User: The target is a bacterial heme-binding protein, or one domain of it, and the site is a patch of helices and loops. The binder is a nanobody, with both chains numbered sequentially.

Target sequence: MASGLTLERVEQCLQQGKAEAQRLGVEAAIVVVDAAGHLMGALRFAEALWVTPQIAQAKATTAVAFRASTAELETRWQERPMFANSVLNLSPGQFVVGKGAVPIVMDGTVVGAVGVSGGIPADLDHTIAEAAVA

Starting nanobody: QVQLVESGGGLVQPGGSLRLSCAASGSVSSIKSMGWYRQAPGEQRESVASMNRKGGAYYADSVKGRFTISRDNAKNTVALQMNSLKPEDTAVYYCHAVSYRRLKILEYWGQGTQVTVSS

This is the structural model for those sequences.
Amino acid sequence: MASGLTLERVEQCLQQGKAEAQRLGVEAAIVVVDAAGHLMGALRFAEALWVTPQIAQAKATTAVAFRASTAELETRWQERPMFANSVLNLSPGQFVVGKGAVPIVMDGTVVGAVGVSGGIPADLDHTIAEAAVA
Amino acid sequence: QVQLVESGGGLVQPGGSLRLSCAASGSVSSIKSMGWYRQAPGEQRESVASMNRKGGAYYADSVKGRFTISRDNAKNTVALQMNSLKPEDTAVYYCHAVSYRRLKILEYWGQGTQVTVSS
Repeated sequence: MASGLTLERVEQCLQQGKAEAQRLGVEAAIVVVDAAGHLMGALRFAEALWVTPQIAQAKATTAVAFRASTAELETRWQERPMFANSVLNLSPGQFVVGKGAVPIVMDGTVVGAVGVSGGIPADLDHTIAEAAVA
Repeated sequence: QVQLVESGGGLVQPGGSLRLSCAASGSVSSIKSMGWYRQAPGEQRESVASMNRKGGAYYADSVKGRFTISRDNAKNTVALQMNSLKPEDTAVYYCHAVSYRRLKILEYWGQGTQVTVSS
């Protein structure tokens, strides 16, 4: 049983996310990071804003760092804004808390995450990320 | 410049149905998606459903299977058929549209229409 994030799995996640973004009409960026938060793959739809891939990557980095979807983290931290702001300032630009990132779990272990940005509302980003890891 | 006007809200008994409609005017050719948000008293505004120009639809889990979004591209309208209504569906419903223009993403909002489901 494979215990790490393979390139084949990364490509599968990207293609599954792309298909859902196309279905929803979202000009998205979709990023996959490994368990250490390092970039494994990305794609950007042509009309996505230039900043969108950076946001998607930061969402993915946040999801692996806390082993939770960024939708869950939004809920968890909504009554702790000072803590959430402190976390974001640990490494400027590396963390974004906002719906759109979902951990990749293999055999009960978080091995990476998919991050998505570009959807309005951000629930679309979360939906795309869920489809990507499915 | 896009203007959105909602209609169809009202008072209904639990288990009943309502159909909301939203008409877009102005620069409507630039609209990529249209949809609905709702806000109950004391709650944050939440997404309910949206539909892109080609018919791809999103639904919140809380309404999936009970609500149906549809678009009439010729009339630039979006409708929300709300069936099996529950008291928890009581809220102001807002029409929402997203437009992509070169270098900008623009969001437009209607004034809202009240939906009340009496227990």

How do they meet?

Expert: Every structure and binding outcome here is computed, not measured. The nanobody's CDR2 meets target residues R23 to G25, D123 and L124. Its CDR3 rests on target L49 and I120, and framework Y37 and S47 lie against target P121. This design is the first running best, and each mutant is made from the running best and compared with it.

User: Would E107P be a step backward for this binder?

Expert: Yes, predicted binding worsens sharply. E107 in CDR3 lies against target I120, and with proline there, no reliable pose emerges. Proline restricts the backbone and lacks an amide hydrogen, so it may distort this end of the loop.

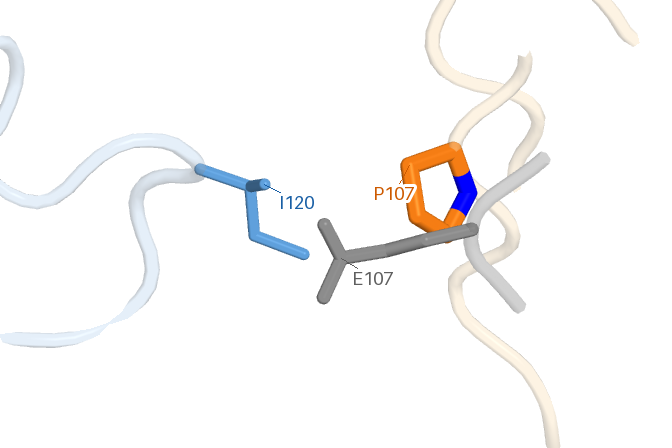
E107P beside target I120, with the old side chain gray, the new one orange and target residues blue. Each close-up shows one of several predicted models, with close polar atoms joined by dashes; the text counts only contacts that most of the models share.

User: Assess whether I105Y is likely to gain or lose affinity.

Expert: It is likely to lose affinity. I105 in CDR3 makes a hydrophobic contact with target L49, whereas tyrosine only grazes L49 and E27. The flat, polar-tipped ring seems to fit less well than isoleucine.

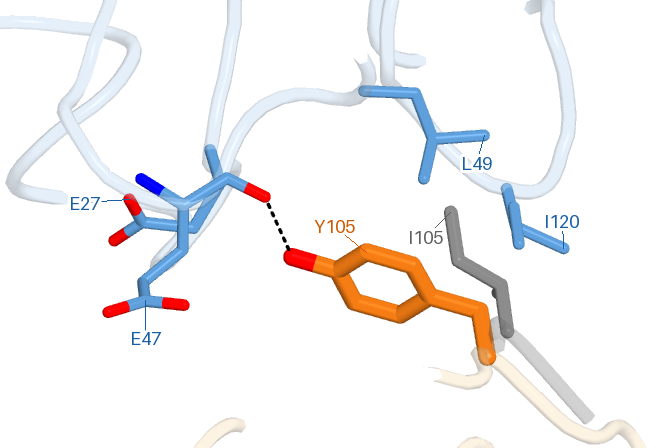
I105Y with target E27, E47, L49 and I120.

User: Is the binder worse after S33T/L103G than the running best?

Expert: No, it is predicted to bind far better, and becomes the running best. Neither old residue has a steady target contact. Now T33 in CDR1 sits against target G25, and the backbone of G103 in CDR3 hydrogen-bonds to target E47. Binder K32 also reaches G25, Y100 reaches E47, and N52 bonds to the target's Q22 backbone. Threonine's extra methyl and glycine's flexibility could both help, but their shares cannot be separated.

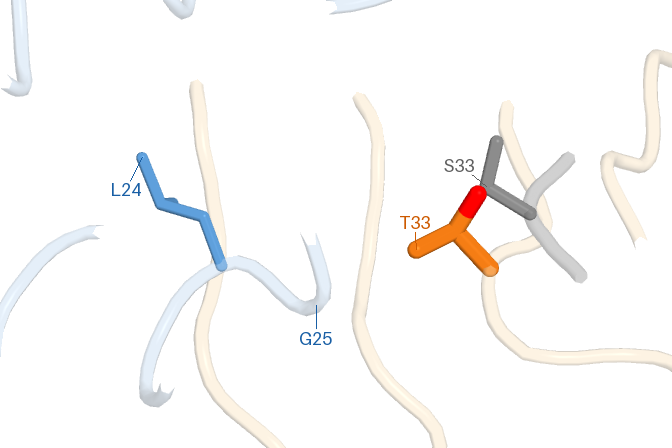
S33T beside target L24 and G25.

User: Does N52W set the binder back?

Expert: Yes, by a wide margin in the prediction. N52 in CDR2 hydrogen-bonds to the backbone of target Q22 and R23. Tryptophan keeps the contacts with target L24 and G25 but loses both bonds, and binder T33 leaves G25. The ring is probably too bulky here.

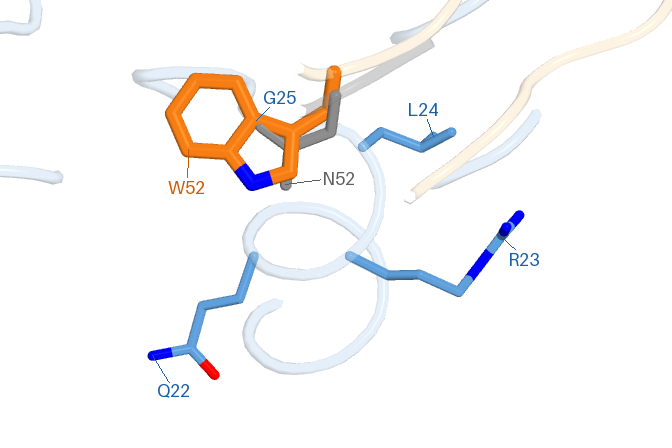
N52W with target Q22, R23, L24 and G25.

User: Is N52M/R101K likely to gain or lose affinity?

Expert: It is likely to lose a great deal. Methionine also touches target L24 and G25 without asparagine's backbone bonds. Position 101 in CDR3 has no steady contact as either residue, so suspicion falls on M52, though the pair does not isolate it.

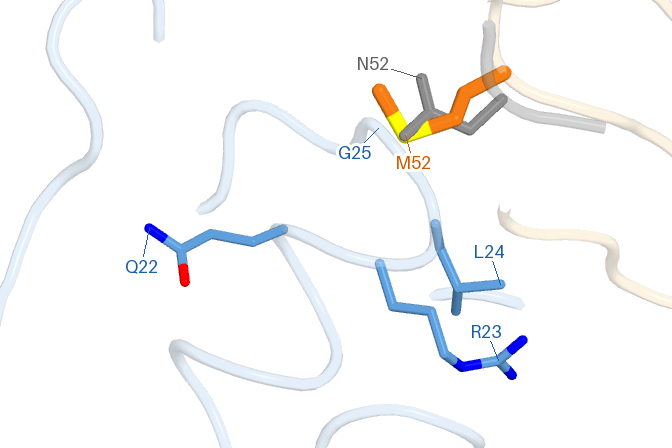
N52M with target Q22, R23, L24 and G25.

User: Is K32Y/R102H a worse binder than the running best?

Expert: Yes, the modelled binding is much worse. K32 in CDR1 forms a salt bridge with target E27, which neutral tyrosine cannot do, although it still touches G25. In CDR3, H102 gives up arginine's faint contact with target E47. Binder T33 leaves G25, and N52 trades its bond to target Q22 for one to L24. Losing positive charge near two glutamates is a plausible cause.

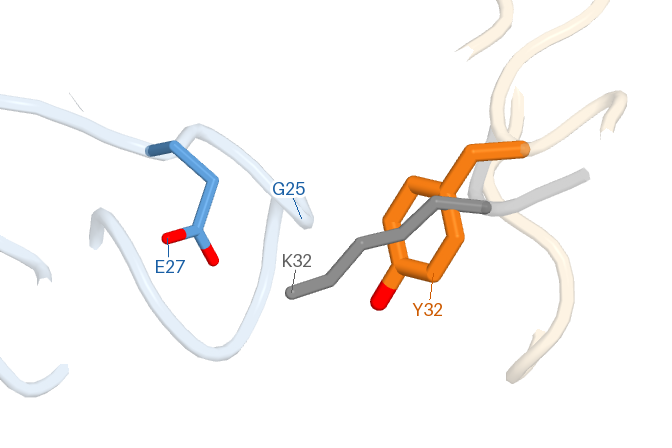
K32Y with target G25 and E27.

User: Would Y100N/I105Y be a step backward?

Expert: Yes, a large one, as predicted. Y100 in CDR3 lies across target E27 and E47, while the shorter asparagine holds neither. Y105 loses target L49 and merely brushes those glutamates. Binder K32 and T33 lose their contacts too. I105Y already carried a predicted cost alone, so Y100N cannot take all the blame.

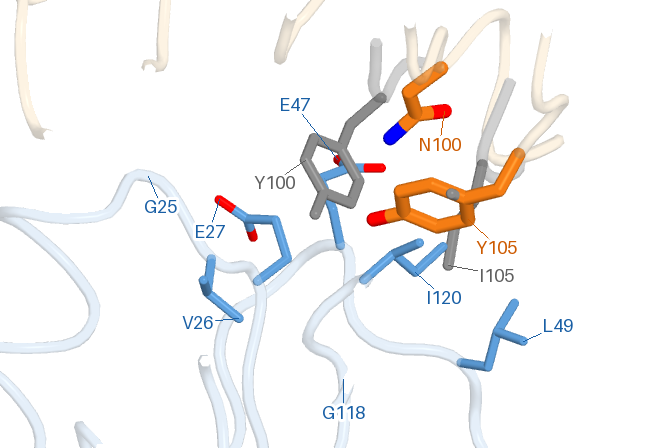
Y100N/I105Y near target E27, E47, L49 and I120.

User: Assess the likely affinity of N52W/Y58T.

Expert: It is likely to fall steeply. Y58 in CDR2 covers target D123 and L124, and N52 bonds to the target backbone, but this mutant has no trustworthy pose. N52W alone retained one, which suggests that removing the ring at 58 does further damage.

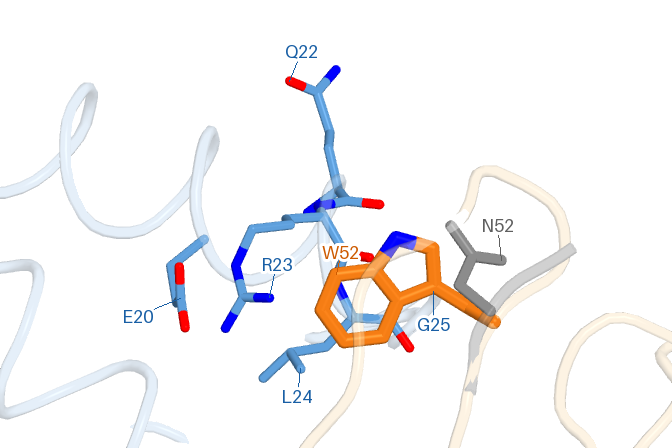
N52W near target Q22 to G25, with the mutant laid onto the earlier design's pose.

User: Is the binder worse after I105G?

Expert: Yes, it is expected to bind far worse. With no side chain, glycine loses target L49 and only skims I120. Binder T33 and Y100 also slip from target G25 and E47. Together with the tyrosine result, this suggests that L49 suits a medium-sized aliphatic partner.

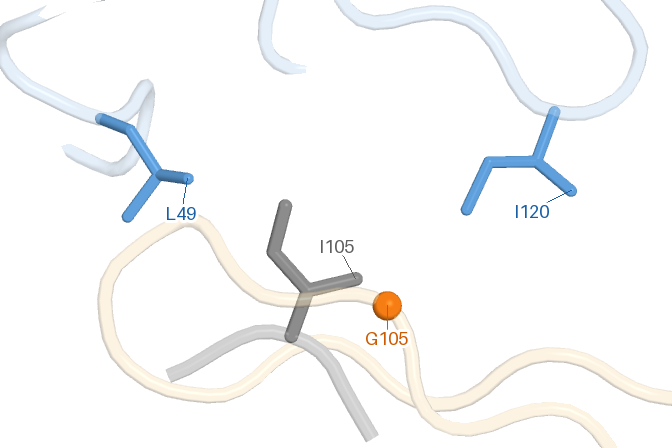
I105G with target L49 and I120.

User: Would V98L be a step backward?

Expert: Yes, predicted binding worsens. Both residues touch target I120 from CDR3, but with leucine, binder T33 loses target G25, N52 its bond to Q22, and Y100 its contact with E47. The longer side chain may nudge the nanobody out of position.

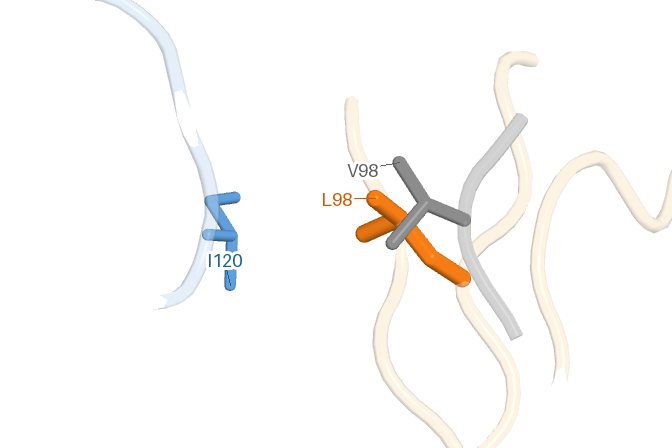
V98L beside target I120.

User: Is Y58V/G103N likely to gain or lose affinity?

Expert: It is likely to lose heavily. The replacements remove the ring on target D123 and L124 and alter the residue whose backbone bonds to target E47. No dependable pose results, so new contacts cannot be read, and either change could be responsible.

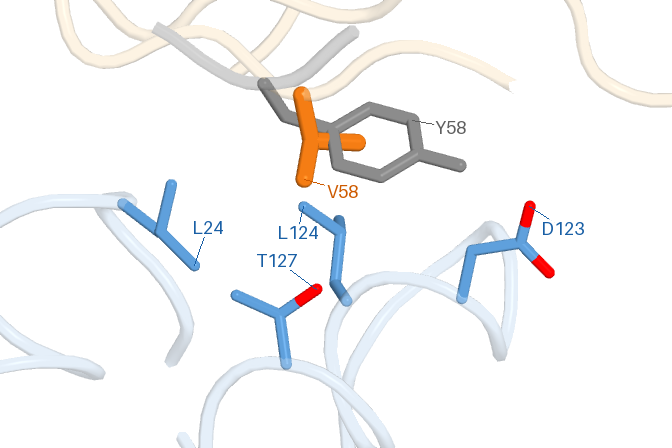
Y58V with target L24, D123, L124 and T127.

User: Is A57T/Y100R a worse binder than the running best?

Expert: Yes, far worse in the prediction. T57 in CDR2 keeps alanine's backbone bond to target R23. R100 touches target E27 but loses E47, and binder K32 and T33 lose their contacts. Arginine forms no salt bridge despite the nearby glutamates, so tyrosine's shape may matter more than charge, though A57T could contribute.

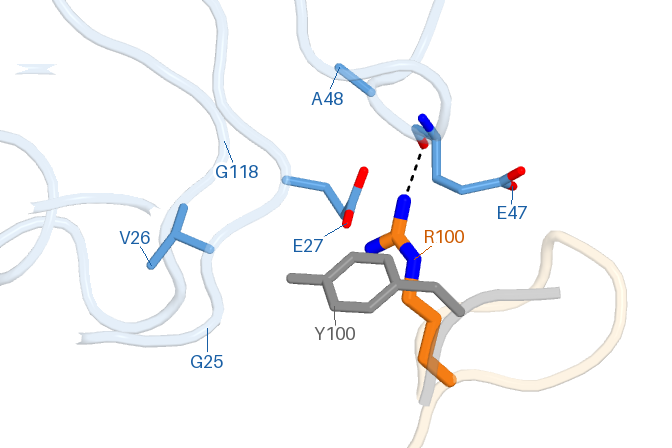
Y100R near target G25, E27 and E47.

User: Would T33S/R101G be a step backward?

Expert: Yes, modelled binding weakens. Serine loses threonine's contact with target G25, binder K32 leaves G25 too, and N52 loses its bond to target Q22. This fits a useful role for threonine's methyl. Position 101 still has no steady contact, but glycine there might loosen CDR3.

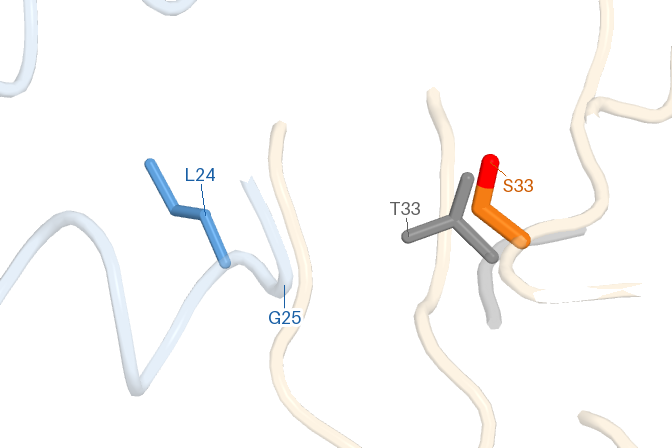
T33S beside target L24 and G25.

User: Assess whether K32Y/G56W gains or loses affinity.

Expert: It is likely to lose a lot, and the nanobody adopts a different pose. Y32 lands on target L124, abandoning lysine's contacts with G25 and E27. G56 in CDR2 only grazes target R23, whereas W56 ends up on E27. The original fit apparently cannot accommodate this pair.

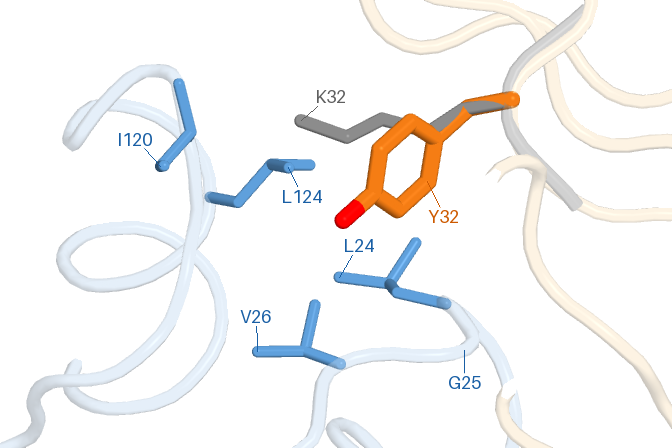
K32Y near target L24, G25, I120 and L124, with the old binder laid onto the new pose.

User: Is the binder worse after R102Q/G103I?

Expert: Yes, it is predicted to bind much worse. Arginine's light touch on target E47 and glycine's backbone bond to it both vanish, and neither new residue makes a steady contact. Binder K32 and T33 lose their hold as well. Branched isoleucine may forbid a loop shape that glycine allows, although the lost charge could also matter.

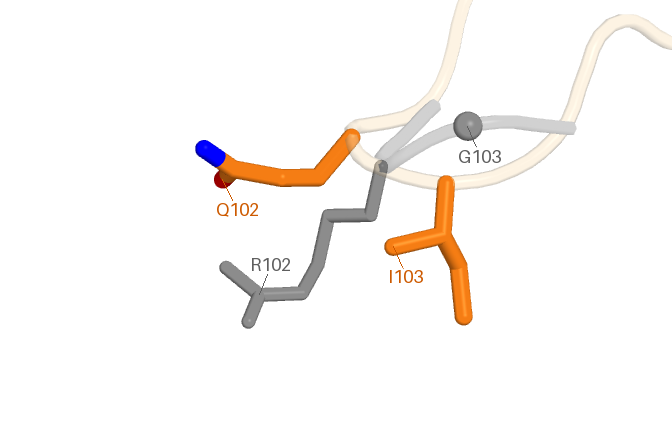
R102Q/G103I with the old binder laid onto the new pose and no target residue close enough to draw.

User: Would N52S be a step backward?

Expert: No, it is a predicted step forward, and this mutant becomes the running best. Serine keeps the bond to the target's R23 backbone and the contact with L24, while giving up Q22 and G25. Fewer contacts do not explain a gain. Given the tryptophan and methionine results, a small hydrogen-bond donor may simply fit best.

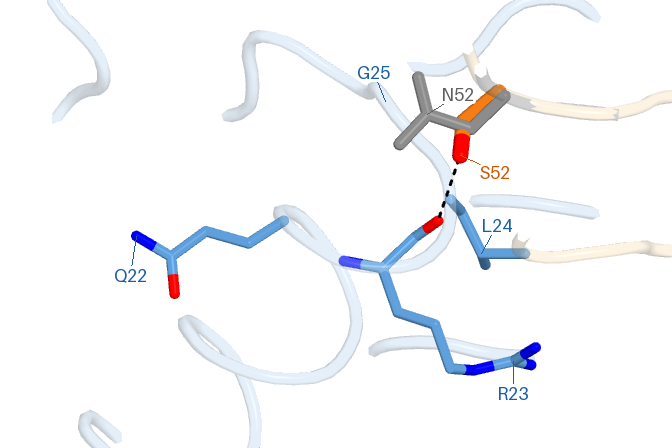
N52S with target Q22, R23, L24 and G25.

User: Is G56W alone likely to gain or lose affinity?

Expert: It is likely to lose a great deal. Tryptophan presses on target R23, which glycine hardly reaches, but binder A57 loses its backbone bond to R23. Binder G103 regains a bond to target E47 that the running best lacks, without rescuing the result. A side chain at 56 may disturb the CDR2 turn.

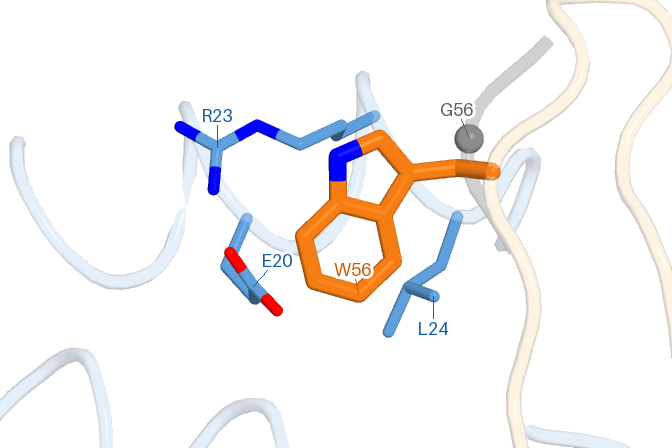
G56W with target E20, R23 and L24.

User: Is the binder worse after G56S?

Expert: Yes, computed binding is far worse. Serine lies against target R23 and hydrogen-bonds to its backbone, so the contacts do not explain the loss. Since small and large side chains both fare badly, the turn may need backbone angles that favor glycine.

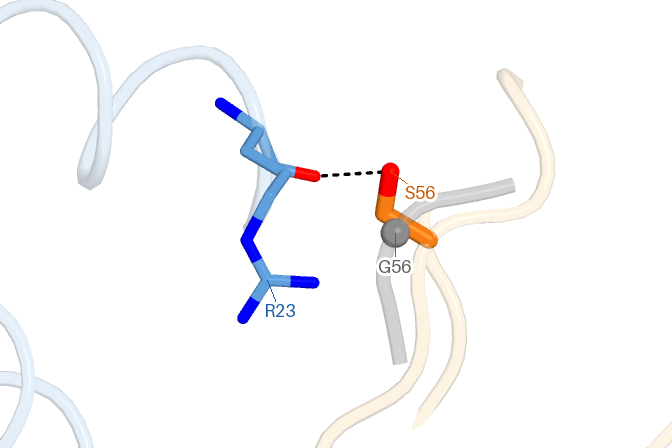
G56S beside target R23.

User: Which design is best overall, and what does this target want?

Expert: The best carries S33T/N52S/L103G. Its modelled interface is confident, and it is predicted to bind far better than the start.

Final nanobody: QVQLVESGGGLVQPGGSLRLSCAASGSVSSIKTMGWYRQAPGEQRESVASMSRKGGAYYADSVKGRFTISRDNAKNTVALQMNSLKPEDTAVYYCHAVSYRRGKILEYWGQGTQVTVSS

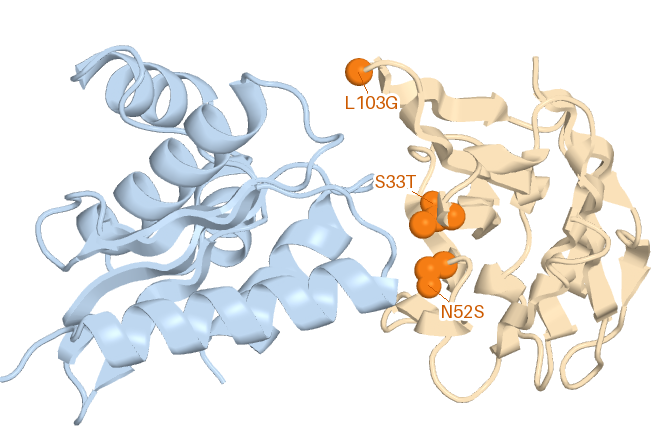
The final complex, with the target pale blue, the binder pale orange and side chains that differ from the start as orange spheres.

Along target R23 to G25, the predictions favor a close fit: threonine at binder 33, a small hydrogen-bond donor at 52, glycine at 56, and an intact backbone bond from A57. Near target E27 and E47, they favor binder K32 for its salt bridge, Y100 for its broad ring and its bond to the E27 backbone, and G103, perhaps for flexibility. Those three preferences, like that for T33, rest on paired replacements and are less certain.

The rest of the interface is carried by binder I105 on target L49, V98 and E107 on I120, S47 on P121, and Y58 on D123 and L124. The predictions favor compact aliphatic side chains at 98 and 105 and, more tentatively, an aromatic ring at 58. They argue against bulk at 52, a side chain at 56, leucine at 98, glycine or tyrosine at 105, and proline at 107.